A proline leading into a short Pro-Ala-Gly-Gly loop was the most distinctive residue of the site, which also took in glutamates on the neighbouring helices and arginines on a strand. The target was a protein of unassigned function from Methylobacterium oryzae, possibly a single domain of it, and the binder was a nanobody. All structures and outcomes here were predicted by computation, and none was confirmed by experiment.

Target sequence: MEFWDRVMQEIFEIIPAGGALTPAEILPELRGVTIRGATLHKEPLNLATLKKKMDVRVSHNRYFEPRDEGRYARKVG

Starting nanobody, numbered sequentially along the chain: QVQLQESGGGLVQAGGSLRLSCAGSGRTFGIISMAWFRQAPGKEREFVSSIFAKSGLAVYRDSVKGRFTIARDNAANAVYLQMNSLKPEDTAVYYCAAKKRLKKDYYWGQGTQVTVSS

Predicted structure:
Amino acid sequence: MEFWDRVMQEIFEIIPAGGALTPAEILPELRGVTIRGATLHKEPLNLATLKKKMDVRVSHNRYFEPRDEGRYARKVG
Amino acid sequence: QVQLQESGGGLVQAGGSLRLSCAGSGRTFGIISMAWFRQAPGKEREFVSSIFAKSGLAVYRDSVKGRFTIARDNAANAVYLQMNSLKPEDTAVYYCAAKKRLKKDYYWGQGTQVTVSS
């Protein structure tokens, strides 16, 4: 599994099933190894890069569905 | 494995309050969040609230924001749900749940009945 797909899977698990979170709420819950790994890939995780990576997955119907107020829910199906 | 025991359910009049408790025991390491879900007869189980172990961030379904408060006692592996301004629509079996890192499914309690009469 590619590094960024492992990150998206971690985020998927962080989001409560049936709930929704913003990138600002997600970022503090990521593991330290995830943050360090993103820096080693020269794309350090901050709010902007996290949102960008998640939006790429949304655009391909993977992992997440957008919700109101900048929140993301788990994609069902 | 982790075991969850809910308590505090009962019958209350609309506008009233209840406090639910959930005690975690057994293999409690690795829990990243604890949550409350509810299920009314004939409906799917739905998310109510969760609280993260690391940050303490509380998350609520929109329909309970401002009325329900989740709190966690990290030392006791316990979670509480203070339910104020209860409505008949809140009537359901309430389930405590725990999410562990790298585990696909939640761990569930047995449920406690909350009934709100008009």

In the starting model, the binder's framework Phe47 lay against the target's Pro16, Gly18 and Gly19, while CDR3 Tyr106 reached Ala17 of the same loop. CDR2 covered the target's Ile14, Leu21 and the stretch from Glu25 to Leu30. The binder's Asp62 formed a salt bridge with the target's Arg71.

Round 1 tried Y106W in CDR3, which scored below the starting design. The binder's Tyr106 had rested against the target's Ala17 and hydrogen-bonded to its backbone, whereas tryptophan held no steady contact. The binder's Val59 gained the target's Pro16, but its Lys99 lost Glu13. The bulkier indole probably could not place a polar group where the tyrosine hydroxyl had been.

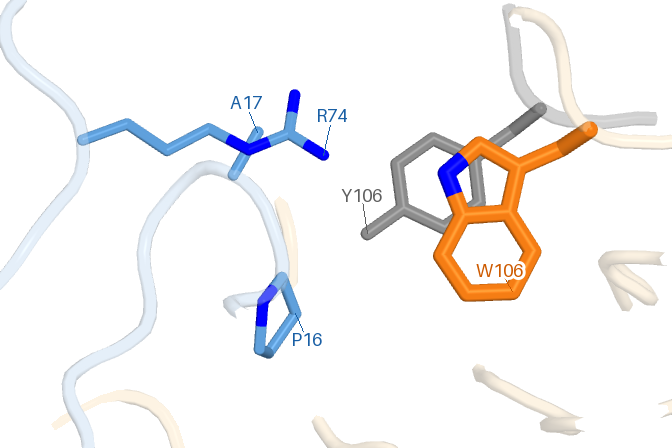
Y106W near the target's Pro16, Ala17 and Arg74, with the old side chain in gray, the new one in orange and target residues in blue. Only one of the repeated predictions is pictured each time, with dashes for its possible hydrogen bonds; the text counts only contacts that most of the models share.

Round 2 combined S55H+K99Y+L102D, for a predicted loss. In CDR2, His55 traded the serine's hydrogen bond to the target's Glu29 for contact with Pro28 and a bond to its backbone, while the binder's Lys54 picked up Glu29. In CDR3, Tyr99 still leaned on the target's Glu13, and Asp102 lost the leucine's faint contact with it. An acid near that glutamate may have been unfavorable, but the three effects could not be separated.

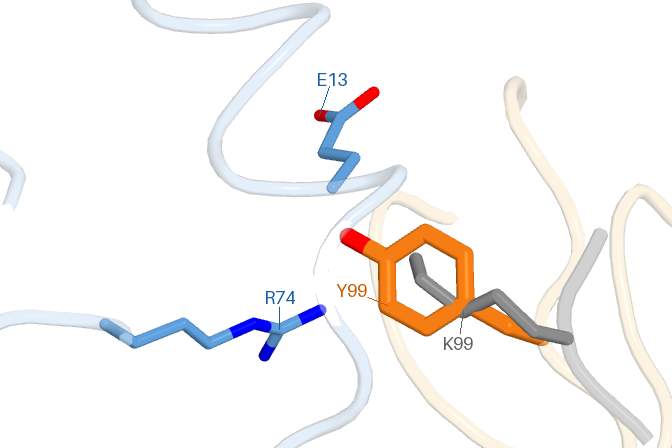
K99Y with the target's Glu13 and Arg74.

With L102I in round 3, the ranking stayed about level. The binder's Leu102 had only grazed the target's Glu13, and isoleucine made no lasting contact. A new salt bridge from the binder's Lys99 to Glu13 brought no evident benefit. The starting design remained the running best.

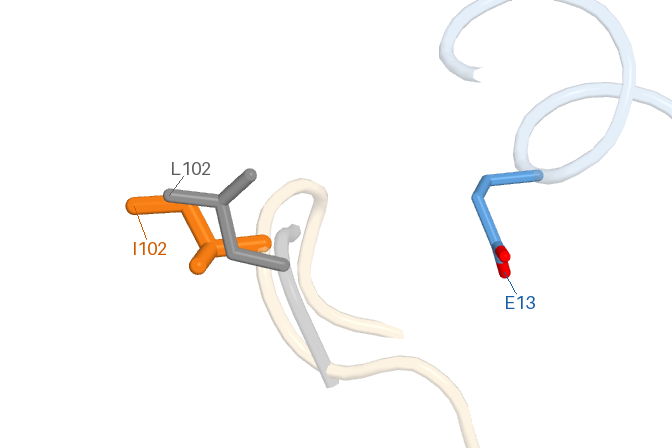
L102I beside the target's Glu13.

Round 4 tested F52W+L57V+R101N and ranked far worse. The variant could not be placed on the target with confidence, so only the old contacts could be read. The binder's Phe52 had sat among the target's Ile14, Leu21 and Glu29, its Leu57 against Glu25, and its Arg101 against Arg31 with a salt bridge to Glu10. A larger ring, a shorter branch or the missing charge could each have contributed.

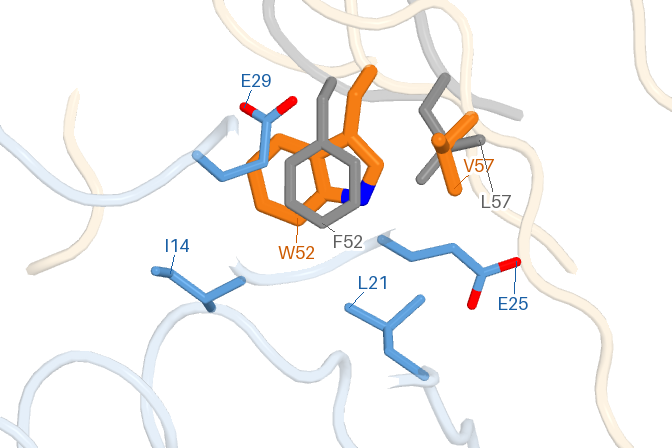
F52W+L57V with the target's Ile14, Leu21, Glu25 and Glu29.

K99N, in round 5, made the modelled interaction stronger and became the running best. The binder's Lys99 had lain along the target's Glu13 with its positive charge close to Arg74. Asparagine removed that like-charge pairing and hydrogen-bonded to the Glu13 backbone. The binder's Ile32 also met Glu13 and its Lys54 met Glu29, although Arg101 lost its salt bridge to Glu10. A short, neutral donor seemed to suit a spot with both a backbone partner and an arginine nearby.

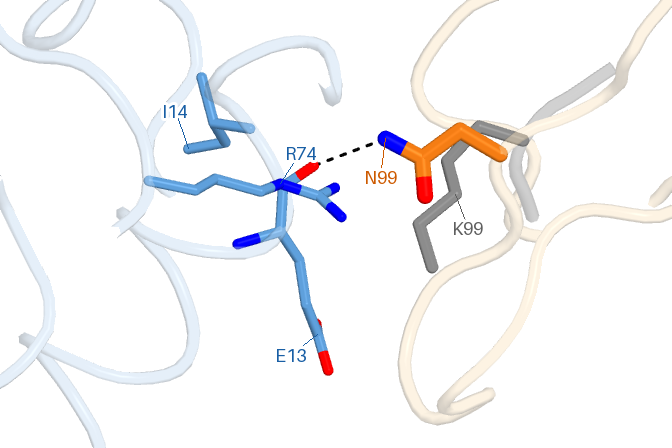
K99N with the target's Glu13, Ile14 and Arg74.

Round 6 introduced S50F+K103N+Y106W, which scored far below the running best. In CDR2, Phe50 pressed against the target's Pro16, which serine had only brushed, and in CDR3, Asn103 bonded to the Glu13 backbone. However, Trp106 again lost Ala17, and the contacts that Asn99, Ile32 and Lys54 had gained in round 5 disappeared. The tryptophan was a plausible contributor given round 1, though its share was not isolated.

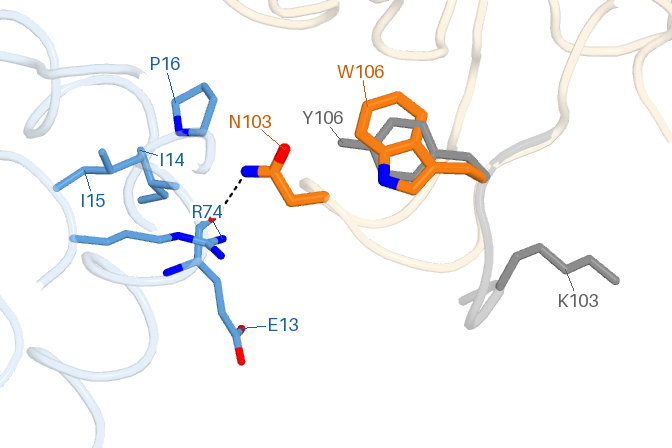
Y106W+K103N with the target's Glu13, Ile14, Ile15, Pro16 and Arg74, the old binder laid onto the new pose.

N99D in round 7 brought a large predicted loss. The binder's Asp99 made only marginal contact with the target's Glu13, and the backbone hydrogen bond was gone. The binder's Ile32 lost Glu13 and its Lys54 lost Glu29 and Leu30; new contacts from Phe47, Val59 and Arg101 did not compensate. Aspartate has nearly the shape of asparagine but cannot donate to a carbonyl, and its charge may have been repelled by Glu13.

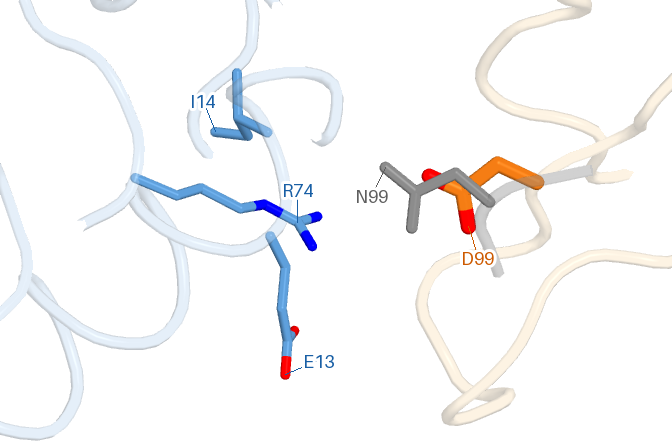
N99D with the target's Glu13, Ile14 and Arg74.

Round 8 made the CDR2 substitution F52Y, which ranked better and was carried forward with K99N. Like the phenylalanine, the binder's Tyr52 nestled against the target's Ile14 and Glu29. It gave up Leu21 but added a hydrogen bond to the Ile14 backbone. The hydroxyl probably supplied a polar anchor while the ring retained much of its fit.

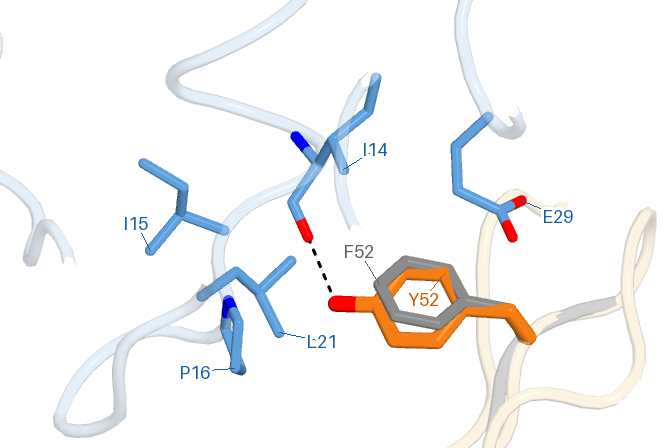
F52Y with the target's Ile14, Ile15, Pro16, Leu21 and Glu29.

Round 9 applied Y106W to this running best, and the modelled interaction became much weaker. Tryptophan gave up both the ring contact and the backbone bond at the target's Ala17, and merely skimmed Arg74. No other contact changed, which pointed to the tyrosine's hold on the loop as the cause.

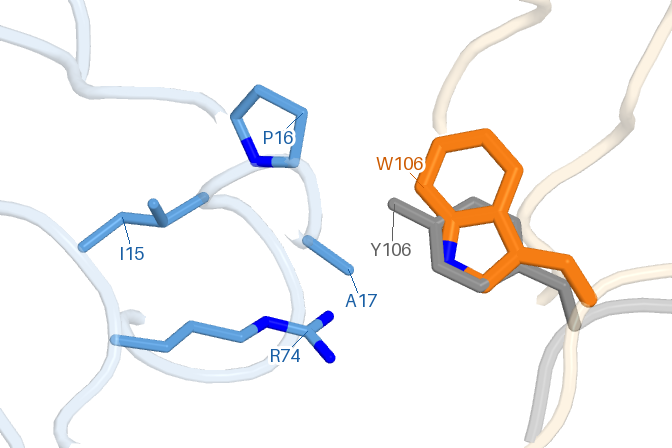
Y106W with the target's Ile15, Pro16, Ala17 and Arg74.

F29E+S55T+K103R, in round 10, gave a predicted gain, and all three substitutions entered the running best. The binder's Thr55 kept the serine's hydrogen bond to the target's Glu29 and added close contact with Pro28 and Glu29, as might be expected from an extra methyl group. The binder's position 29, in CDR1, had no steady contact before or after, and Arg103 touched the target's Glu13 as lightly as lysine had. Threonine made the clearest contact change, but no variant separated it from the others.

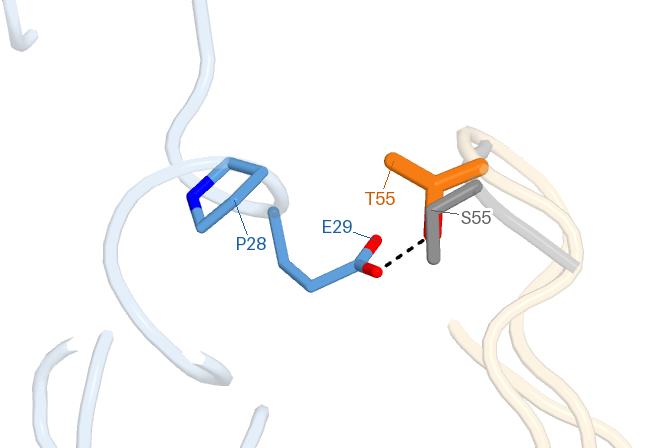
S55T with the target's Pro28 and Glu29.

Round 11 tried Y52R+L57S+Y106R, which scored far below the running best. No reliable binding arrangement emerged. The substitutions removed both tyrosines that had bonded to the target's backbone, at Ile14 and Ala17, along with the leucine beside Glu25. Arginine can donate hydrogen bonds, but its flexible, charged chain was perhaps a poor replacement for a rigid ring.

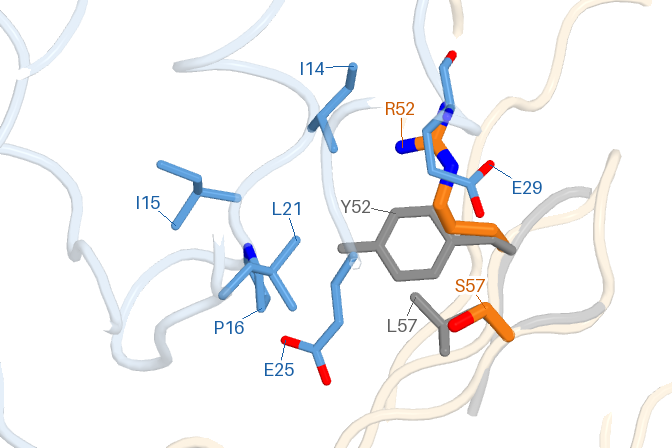
Y52R+L57S with the target's Ile14, Ile15, Pro16, Leu21, Glu25 and Glu29, the variant laid onto the earlier design's pose.

In round 12, I31L+A58R+K104V left the ranking essentially unchanged and was not kept. The binder's positions 31 and 58 had no steady target contact in either form, and Val104 came only fleetingly near the target's Arg74. The binder's Arg101 gained a salt bridge to Glu10 and a bond to the target's Glu29 backbone, without a matching predicted gain.

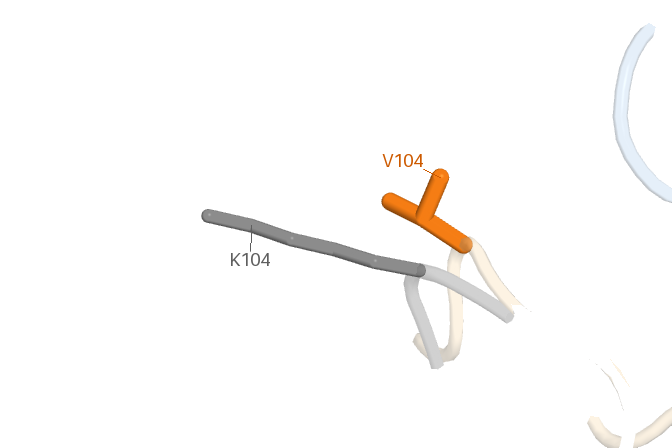
K104V, with no target residue close enough to be drawn.

Round 13 was the reversion Y52F, and it ranked far worse. The binder's Phe52 recovered the target's Leu21 and kept Ile14 and Glu29, but lost the bond to the Ile14 backbone. Together with round 8, this suggested that the hydroxyl was worth more than the extra nonpolar contact.

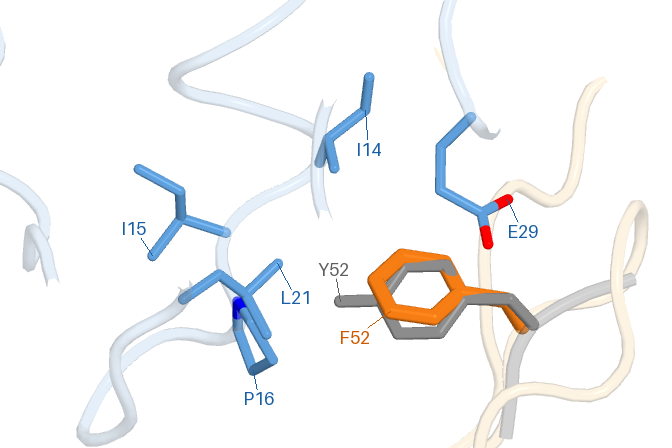
Y52F with the target's Ile14, Ile15, Pro16, Leu21 and Glu29.

S50T+V59W+Y106H followed in round 14, with a large predicted loss. The binder's Thr50 settled against the target's Pro16, and framework-adjacent Trp59 extended from Leu21 to Glu25. Meanwhile the binder's Leu57 lost Glu25 and its Asp62 lost the salt bridge to Arg71, possibly through crowding by the indole. His106 stayed against Ala17 without bonding to its backbone, perhaps being too short. Any of these changes could have mattered.

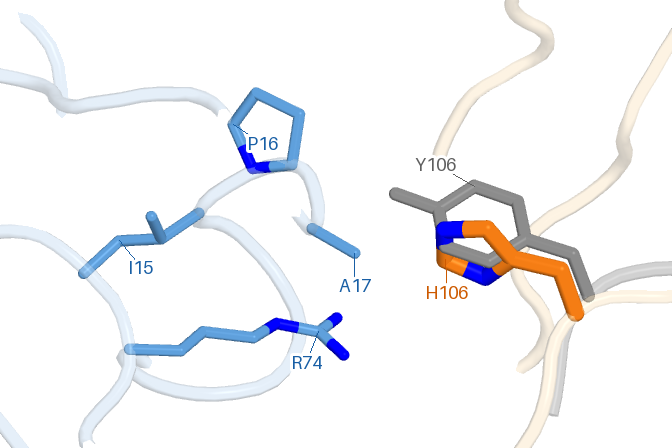
Y106H with the target's Ile15, Pro16, Ala17 and Arg74.

Under T55I+N99G+Y106F in round 15, the modelled interaction grew far weaker. The prediction did not settle on a trustworthy complex. Each substitution removed a side-chain group that had hydrogen-bonded to the target: from Thr55 to Glu29, from Asn99 to Glu13 and from Tyr106 to Ala17. Similar shapes at positions 55 and 106 were not enough in this combination, although the individual costs were unknown.

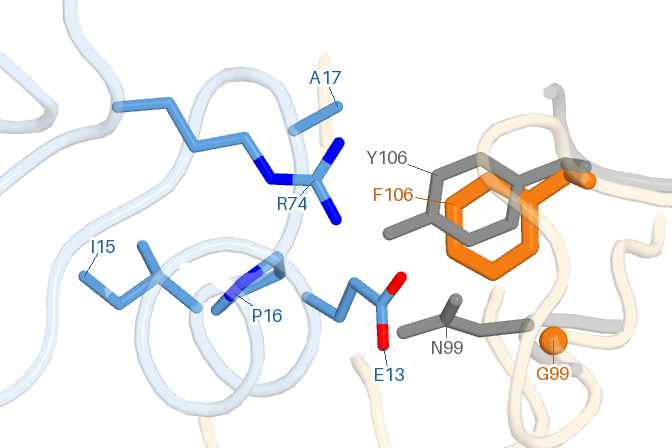
Y106F+N99G with the target's Glu13, Ile15, Pro16, Ala17 and Arg74, the variant laid onto the earlier design's pose.

Round 16 tested L102G, which scored about the same as the running best and was not adopted. By this stage the binder's Leu102 hydrogen-bonded to the target's Glu13 through its own backbone, and glycine preserved that bond. The binder's Arg101 again picked up Glu10. As in round 3, the leucine side chain appeared to contribute little.

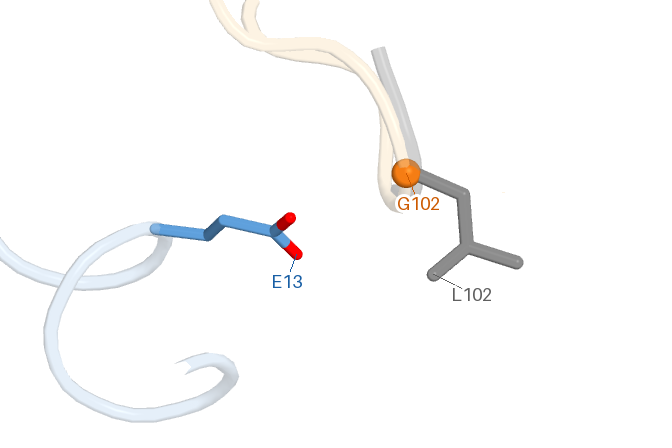
L102G beside the target's Glu13.

The best design overall was the one from round 10, carrying F29E+F52Y+S55T+K99N+K103R. It ranked far better than the start, and its interface was predicted with confidence.

Final sequence: QVQLQESGGGLVQAGGSLRLSCAGSGRTEGIISMAWFRQAPGKEREFVSSIYAKTGLAVYRDSVKGRFTIARDNAANAVYLQMNSLKPEDTAVYYCAANKRLRKDYYWGQGTQVTVSS

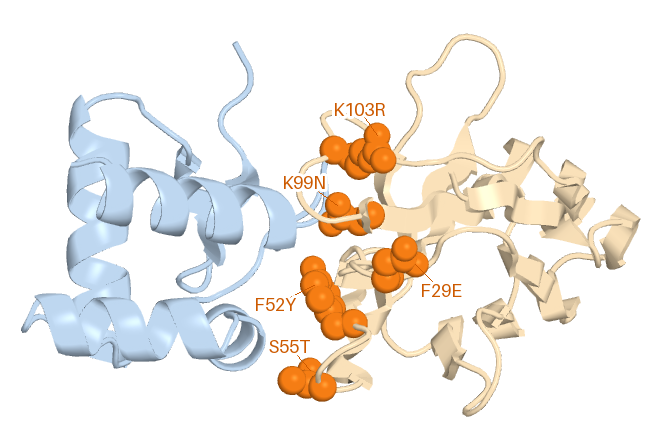
The whole final complex, with the target in pale blue, the binder in pale orange and the side chains that differ from the start as orange spheres.

The predictions favored a binder that hydrogen-bonded to the exposed backbone of the target's Glu13, Ile14 and Ala17. That meant a short, neutral amide at binder position 99 and tyrosines at 52 and 106, each offering both a ring and a hydroxyl. Threonine at 55 fitted against the target's Pro28 and Glu29, though its benefit was seen only in combination. Around these, the binder's Phe37 and Phe47 covered the proline loop, Ile32 met Glu13 and Ile14, and Leu57 and Val59 met Glu25 and Leu21. The binder's Lys54 bonded to the backbone of Pro28 and Leu30, and its Asp62 paired with Arg71; neither was varied.

The clearest things to avoid, by these predictions, were tryptophan at binder position 106, loss of the hydroxyl at 52, and a charge at 99, especially an acid. Bulky residues at 50, 52 and 59 appeared only in combinations that ranked far worse, so they remained suspect but unproven. Position 102 accepted isoleucine or glycine, and 31, 58 and 104 tolerated a joint change. Extra salt bridges to the target's Glu10 or Glu13 brought no predicted gain; the models favored keeping the backbone hydrogen bonds intact.